# An antibody Fv against a bacterial DUF488 domain-containing protein

The target, a bacterial DUF488 domain-containing protein: MDLFTIGFTQTSAEEFFESLKKNHIKTLIDVRLNNSSQLAGYAKKNDLKYFLKALCDIHYVHILDLAPTKEMLDQFKKQKNMSWIEYEQSYLNLIDNRKIEKKLSPELFENGCLLCSEKKPHHCHRRVLAEYLNEKWGDIRIKHL

The starting Fv: VH: QVQLQQSGPELVRPGASVKMSCKASGYTLTKRFMHWVKQRPGQALEWIGMIRMSNGRFTLNQKFRGKATLNVDKSSNTAYMQLSSLTSEDSAVYYCARLSDPSSYWGQGTTLTVSS VL: DIQMTQSPASLSASVGETVTITCRASENIIKLLTWYQQKQGKSPQLLVYNGDKLAEGVPSRFSGSGSGTQFSLKINSLQPEDFGGYFCQHGLSKSQTFGGGTKLEVK

Computed backbone of the complex, before any changes:
Amino acid sequence: MDLFTIGFTQTSAEEFFESLKKNHIKTLIDVRLNNSSQLAGYAKKNDLKYFLKALCDIHYVHILDLAPTKEMLDQFKKQKNMSWIEYEQSYLNLIDNRKIEKKLSPELFENGCLLCSEKKPHHCHRRVLAEYLNEKWGDIRIKHL
Amino acid sequence: QVQLQQSGPELVRPGASVKMSCKASGYTLTKRFMHWVKQRPGQALEWIGMIRMSNGRFTLNQKFRGKATLNVDKSSNTAYMQLSSLTSEDSAVYYCARLSDPSSYWGQGTTLTVSS
Amino acid sequence: DIQMTQSPASLSASVGETVTITCRASENIIKLLTWYQQKQGKSPQLLVYNGDKLAEGVPSRFSGSGSGTQFSLKINSLQPEDFGGYFCQHGLSKSQTFGGGTKLEVK
């Protein structure tokens, strides 16, 4: 099954929505802790949901069980008390303890796209999550948009 | 464009096993999931389980563990369900279905009658 | 496992009436709820997916609503062809379940 990831930072609305359309995304799965910040622009919860329906016919879901904790985000991004490797391990432990691969249906992620803010996936929990799901479920082609 | 064609009706004796099939035609995605559903006459739909067509891994409703086994033949794009140790309680219509999106489709059903 | 409680189990109504069928999930399923219609002797057919999205070809007198744990299917101005069975189903977890169903009968 194909599983995509996308970020919106430093990306125009046109680039963002056209990427989703071109790849026939069925469901945009928001894995951010906070999706309502005024700083998110077109990726703000209600505006994003509207644009996805109006422009793409894409279903939007926000799954907090896939988001990092506030403490982890603060330590990594604000306080810088945590390296990427430490953050990655903490996030892996978090989703493993939450048993997300045992609770959630793999079918939900079919032609799905994981959303967070970072432009590039390499230091983003969306990549870590996609790789974790592939390890647990197998046969996932991960495509970073 | 997707069609799910199920095998014909089955009449079997108690204690036997039966294997029924569901062939997807027009179905180009071998990585999709197939669901199986039971319905006794005049009763609710009962989810049996689902199988991932690409690798044959399946999840069952706990009620059907030890009763149902799900398999797939990738070369023929066909899902199979076997029911074992049949009783009159297993007499029902059995559906295969795709449940995941607006292109959801149901097979026509396979009627199983368990009769002495 | 997430339990789906559908109500009422049966409902009598006249053509032209408006009816509402409800489903309650034992856990938050976001908006991952599907409604099916099943006429006697037929396979179920998709009515509403993702809580509130009408399937192709479904008349606009059908509408779905709700999120989290509470969901409703509303049928405005019932037509003769609307009588039959209605079922909800969730798609969030690996172990999926259907509601117990609602028989909609002509009064």

Numbering runs sequentially along each chain. Binder residues are marked VH or VL, and all others belong to the target. Every structure and binding outcome here is computed, not measured.

The site spans a strand around H59 to I63, the stretch from K102 to E110, and a helix end and loop from E135 to D139. At the start, VL lies against the strand and K103 to S105, while VH meets P106, E107, E110 and the loop. Each variant is made from the baseline, the best design so far.

## 1. VH position 31

Changing K to Y at VH position 31 gives a variant predicted to bind less strongly than the baseline, and it is set aside. The lysine rests against target M1, near the similarly charged R141. Tyrosine removes that charge, but the variant has no reliable pose, so the contacts do not explain the loss.

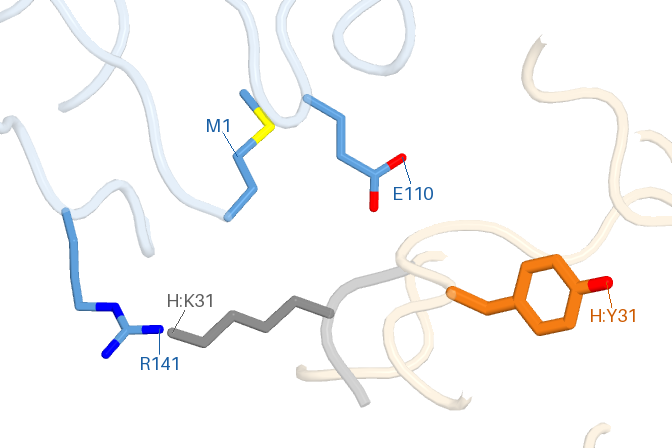
K to Y at VH 31, overlaid on the baseline pose near M1, E110 and R141, with the old side chain gray, the new one orange and target residues blue. The close-ups each come from a single predicted structure, whose polar contacts are dashed; the discussion ignores those that don't recur across predictions.

## 2. VH positions 32, 33 and 57

After R to Y at VH position 32, F to E at 33 and R to S at 57, predicted affinity is lower. The baseline stays. Originally, VH R32 pairs with E110, VH F33 lies against P106 and E107, and VH R57 hydrogen-bonds to the backbone of K136 and W137. A glutamate beside E107 could be repelled, but the pose is uncertain and no single substitution can be blamed.

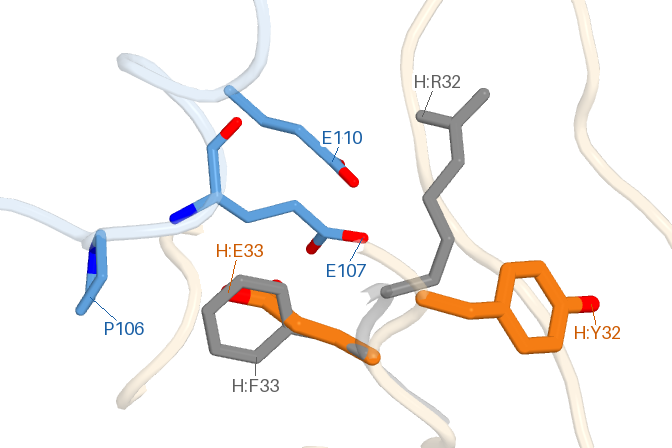
R to Y at VH 32 and F to E at VH 33, overlaid on the baseline pose near P106, E107 and E110.

## 3. VH position 32

Taken alone, R to K at VH position 32 is expected to leave binding about as tight as the baseline's, and it is not adopted. Lysine keeps the salt bridge to E110, without arginine's packing there or its closeness to the positive K26. Either positive side chain appears to serve.

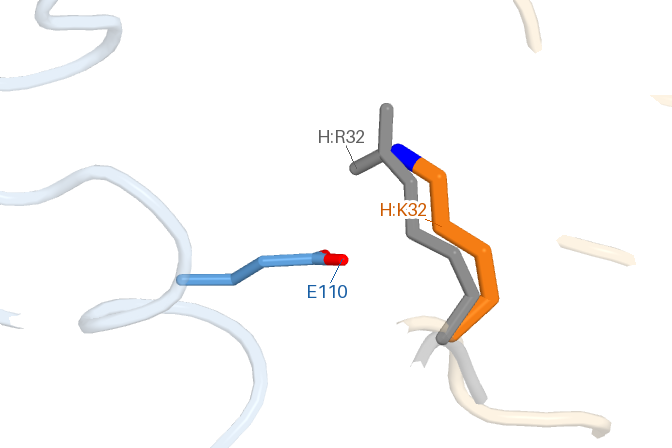
R to K at VH 32, beside target E110.

## 4. VH positions 50 and 52, VL position 96

This variant combines M to R at VH position 50, R to W at VH 52 and Q to F at VL 96, and its predicted binding is weaker. It is dropped. VH M50 and VL Q96 only graze the region around S105, whereas VH R52 hydrogen-bonds to the backbone of W137, G138 and D139. Tryptophan would struggle to replace those bonds, though the substitutions are not separated and no dependable pose emerges.

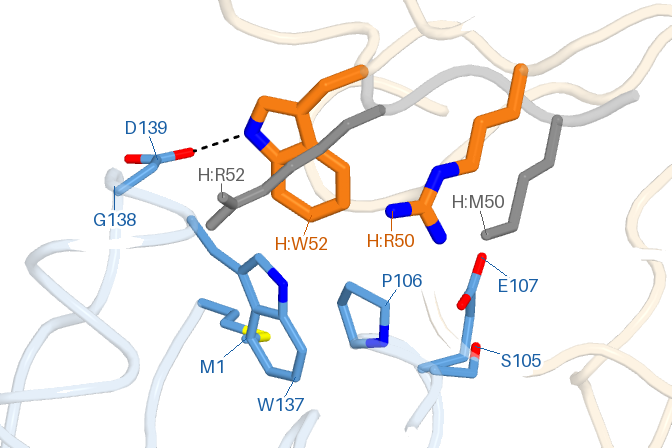
R to W at VH 52 and M to R at VH 50, with target S105 to E107 and W137 to D139.

## 5. VL position 92

With L to D at VL position 92, modelled engagement with the target fades, so leucine stays. It packs against L104 while its backbone hydrogen-bonds to that of S105. The variant's pose is unresolved, but placing a carboxylate against a nonpolar side chain is plausibly costly.

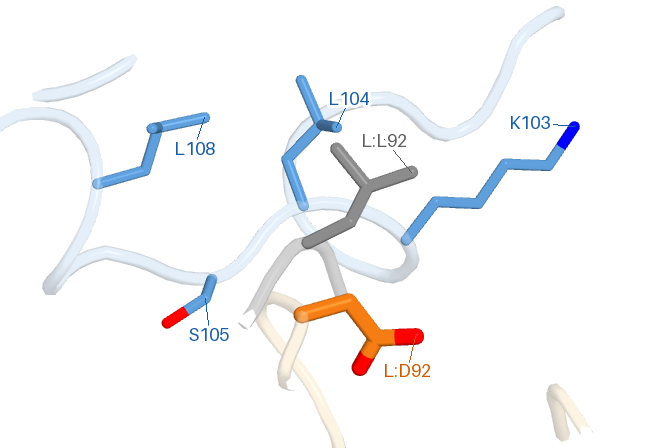
L to D at VL 92, overlaid on the baseline pose near K103, L104, S105 and L108.

## 6. VL position 31

K to F at VL position 31 raises predicted binding, and this variant becomes the baseline. The lysine sits near target K49, whereas phenylalanine packs against H59. Exchanging likely repulsion for ring packing may explain the gain.

VH adjusts too. VH F33 trades E107 for W137, VH M50 settles against P106 and VH R57 reaches the E135 backbone. VH R52 loses its bond to W137, and VH S100 its packing on E107.

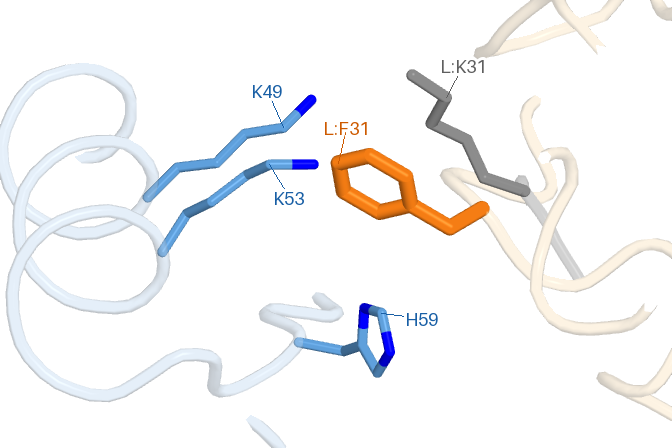
K to F at VL 31, with target K49, K53 and H59.

## 7. VH positions 33, 55 and 101

The variant with F to I at VH position 33, N to L at 55 and D to S at 101 seems, by prediction, to bind far less strongly. It is discarded. In the baseline, VH F33 packs against P106 and W137, VH N55 hydrogen-bonds to D139 and the W137 backbone, and VH D101 only brushes K26. Losing the ring or the amide could matter, but the pose is unreliable and the causes cannot be separated.

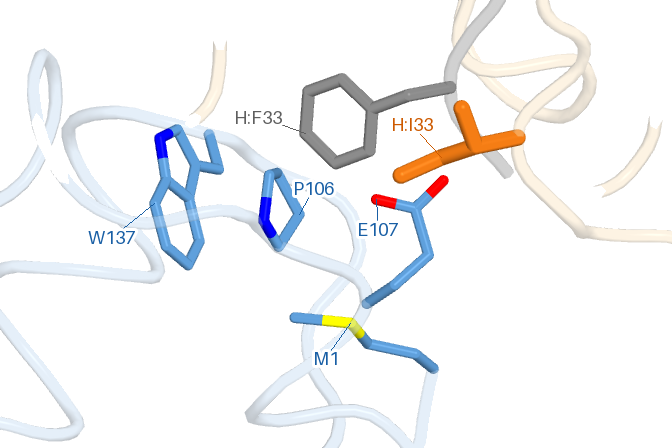
F to I at VH 33, with target M1, P106, E107 and W137.

## 8. VH positions 57 and 59, VL position 53

After R to S at VH position 57, T to V at VH 59 and K to P at VL 53, computed affinity is much lower. The baseline stands. VH R57 bonds to the E135 and K136 backbone, VH T59 has no stable contact, and VL K53 pairs with target D57 and leans on H59. Serine lacks arginine's reach and proline cannot form a salt bridge. Either might contribute, although no trustworthy pose confirms it.

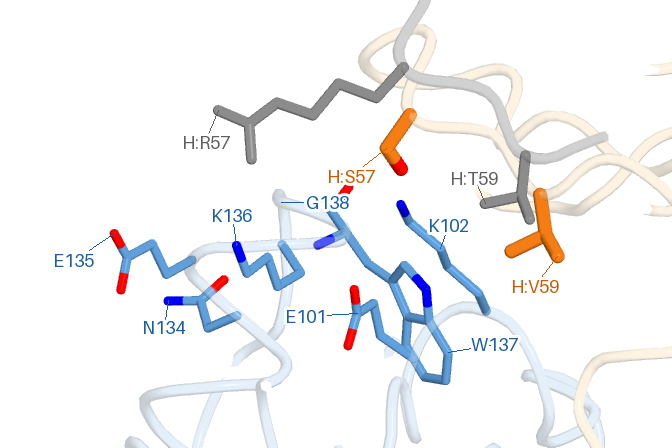
R to S at VH 57 and T to V at VH 59, overlaid on the baseline pose near E101, K102 and N134 to G138.

## 9. VH positions 52 and 54, VL position 93

Taken together, R to L at VH position 52, S to T at VH 54 and S to R at VL 93 are expected to loosen binding greatly. None is kept. VH R52 and VH S54 both hydrogen-bond to the loop at D139, while VL S93 skims K103 to S105. Leucine has no side-chain donor, and the new arginine might repel K103. With the pose uncertain, both explanations remain conjecture.

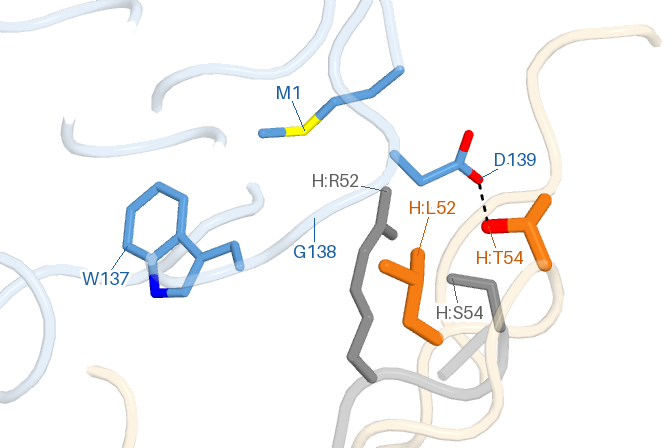
R to L at VH 52 and S to T at VH 54, with target M1, W137, G138 and D139.

## 10. VH position 101, VL positions 30 and 94

This variant combines D to S at VH position 101, I to Y at VL 30 and K to L at VL 94, and its predicted binding is far stronger. It becomes the baseline.

VH S101 hydrogen-bonds through its backbone to K26, which aspartate only brushed. VL Y30 keeps isoleucine's packing on V61, extends it to H62 and bonds to the H62 backbone. VL L94 retains the backbone bond to K103 and adds packing along K103 to S105, where a neutral side chain may fit better than another lysine. Nearby, VL F31 gains T27 and VL L32 gains L108. The credit belongs to the set, since no substitution is tested alone.

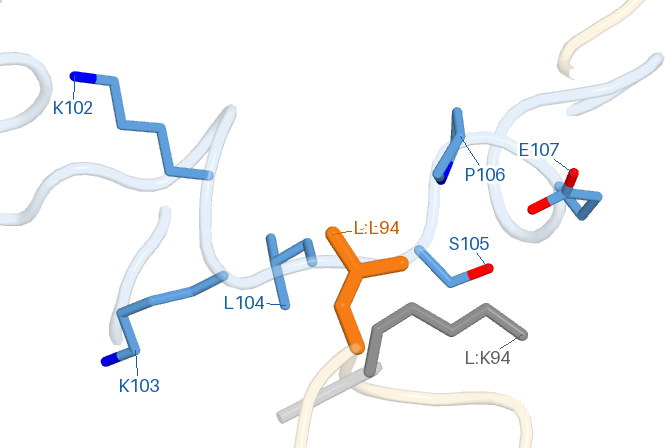
K to L at VL 94, beside target K102 to E107.

## 11. VL position 93

With S to L at VL position 93, modelled engagement intensifies, and the substitution is carried forward. Both residues make only glancing contact with K103 to S105, so local contacts do not explain the gain. Farther away, VH R52 forms a salt bridge with D139 as VH N55 loses its hydrogen bond to that residue.

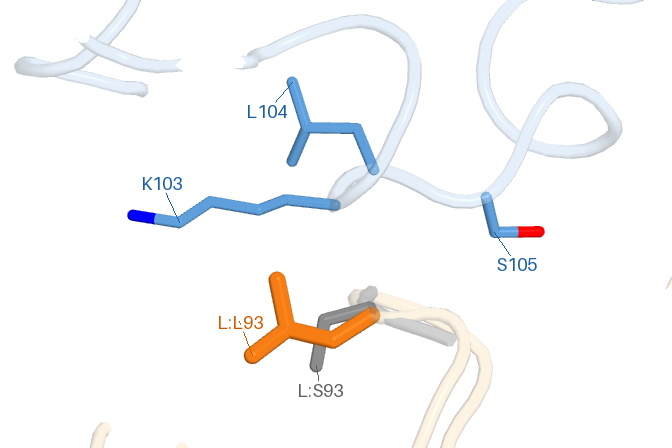
S to L at VL 93, beside target K103, L104 and S105.

## 12. VH position 57, VL positions 32 and 91

R to K at VH position 57, L to F at VL 32 and G to S at VL 91 send predicted binding sharply down. The baseline is retained. Locally, little changes: VH K57 keeps the bond to the E135 backbone, VL S91 still grazes S105, and VL F32 adds V61 to its contact with L108. However, the VH R52 salt bridge disappears, as does the packing of VH H35 on E107 and VH S54 on D139. Added bulk in VL may shift the whole Fv.

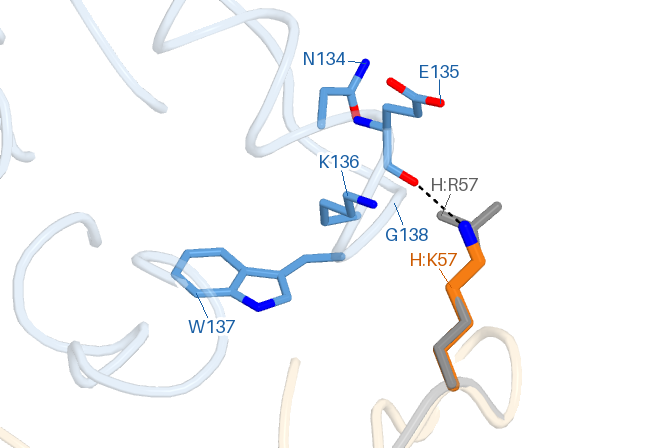
R to K at VH 57, beside target N134 to G138.

## 13. VL position 92

Changing L to F at VL position 92 gives a variant predicted to bind far less strongly, so leucine remains. Phenylalanine keeps the backbone bond to S105 and adds packing against I63, L104 and L108. Yet VH R52 loses its salt bridge, and VH H35 and VH T59 lose packing on E107 and K102. Considered alongside aspartate, this suggests that the position suits a nonpolar side chain of moderate size.

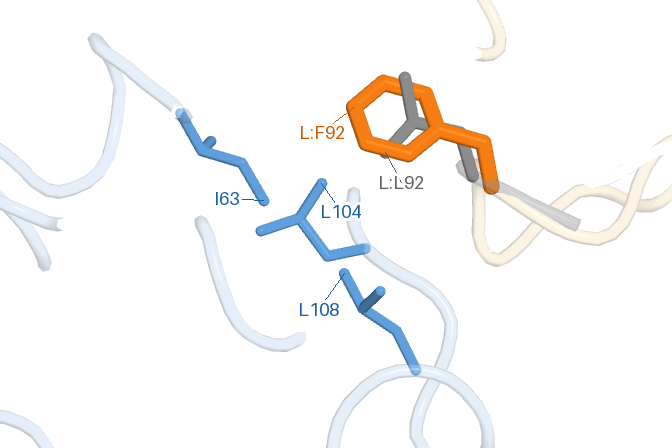
L to F at VL 92, with target I63, L104 and L108.

## 14. VH position 52, VL positions 31 and 94

After R to K at VH position 52, F to W at VL 31 and L to F at VL 94, expected affinity is much lower. The variant is set aside. VH K52 holds the G138 backbone but loses both links to D139. VL W31 gains a bond to the Y60 backbone and gives up V61. VL F94 keeps its contacts with K103 but trades L104 and S105 for K102. Any of these losses could contribute.

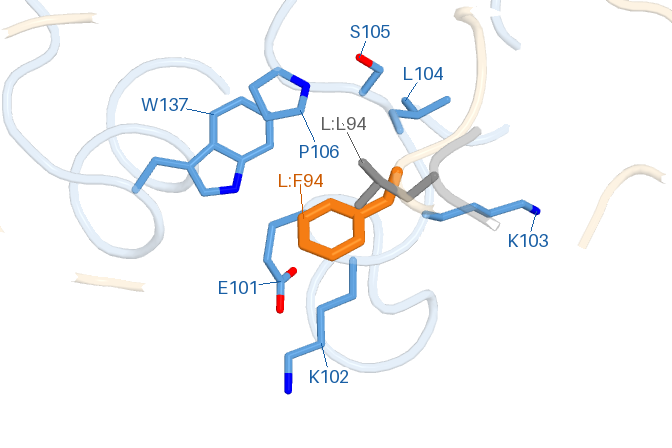
L to F at VL 94, with target E101 to P106 and W137.

## 15. VL position 32

Taken alone, L to F at VL position 32 is predicted to bind far less tightly, and it is not kept. The ring again touches V61 as well as L108, but VL F31 loses T27, VL L94 loses its packing on K103, and the VH R52 salt bridge breaks. The larger side chain may displace its neighbours. This substitution could by itself account for the decline in variant 12.

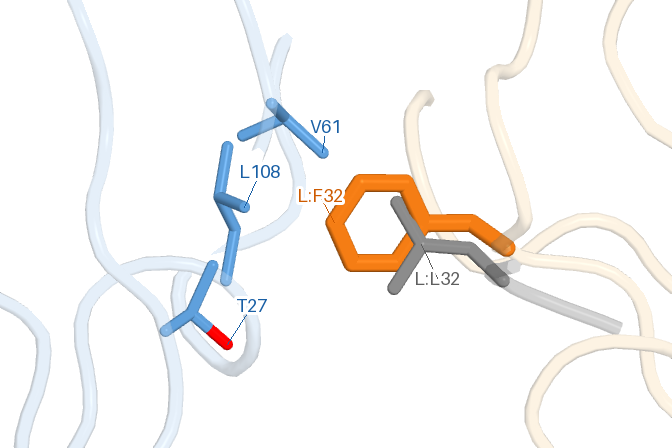
L to F at VL 32, with target T27, V61 and L108.

## What the predictions favor

The best design is variant 11, with a confidently modelled interface and predicted binding far stronger than at the start. It carries VH S101 and VL Y30, F31, L93 and L94.

Its sequence: VH: QVQLQQSGPELVRPGASVKMSCKASGYTLTKRFMHWVKQRPGQALEWIGMIRMSNGRFTLNQKFRGKATLNVDKSSNTAYMQLSSLTSEDSAVYYCARLSSPSSYWGQGTTLTVSS VL: DIQMTQSPASLSASVGETVTITCRASENIYFLLTWYQQKQGKSPQLLVYNGDKLAEGVPSRFSGSGSGTQFSLKINSLQPEDFGGYFCQHGLLLSQTFGGGTKLEVK

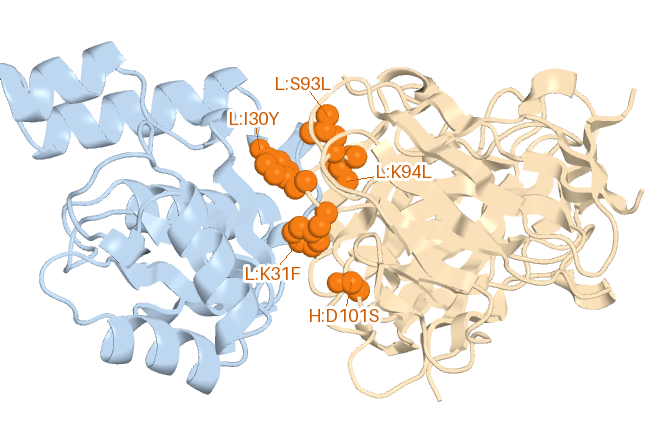
The final complex, with the target pale blue, the binder pale orange and side chains that differ from the start as orange spheres.

On the VL side, the predictions favor phenylalanine at 31 against target T27, H59 and V61, and leucines at 32, 92 and 93 near the K103 to L108 stretch. Tyrosine at VL 30 and leucine at VL 94 are supported as a group with VH S101. The backbones of VL 92 and 94 hold S105 and K103, and VL K53 pairs with target D57.

On the VH side, the favored design offers a positive charge at 32 for E110, an aromatic ring at 33 for P106 and W137, and histidine at 35 for E107. VH R52, S54, N55 and R57 supply hydrogen bonds along E135 to D139. Every variant replacing one of these four fares worse in prediction, though always with other substitutions present.

The predictions discourage tyrosine at VH 31, aspartate at VL 92, and phenylalanine at VL 32 or 92. Those two rings add local packing while the distant salt bridge to D139 is lost, so a new contact appears worthwhile only when the rest of the interface can accommodate it.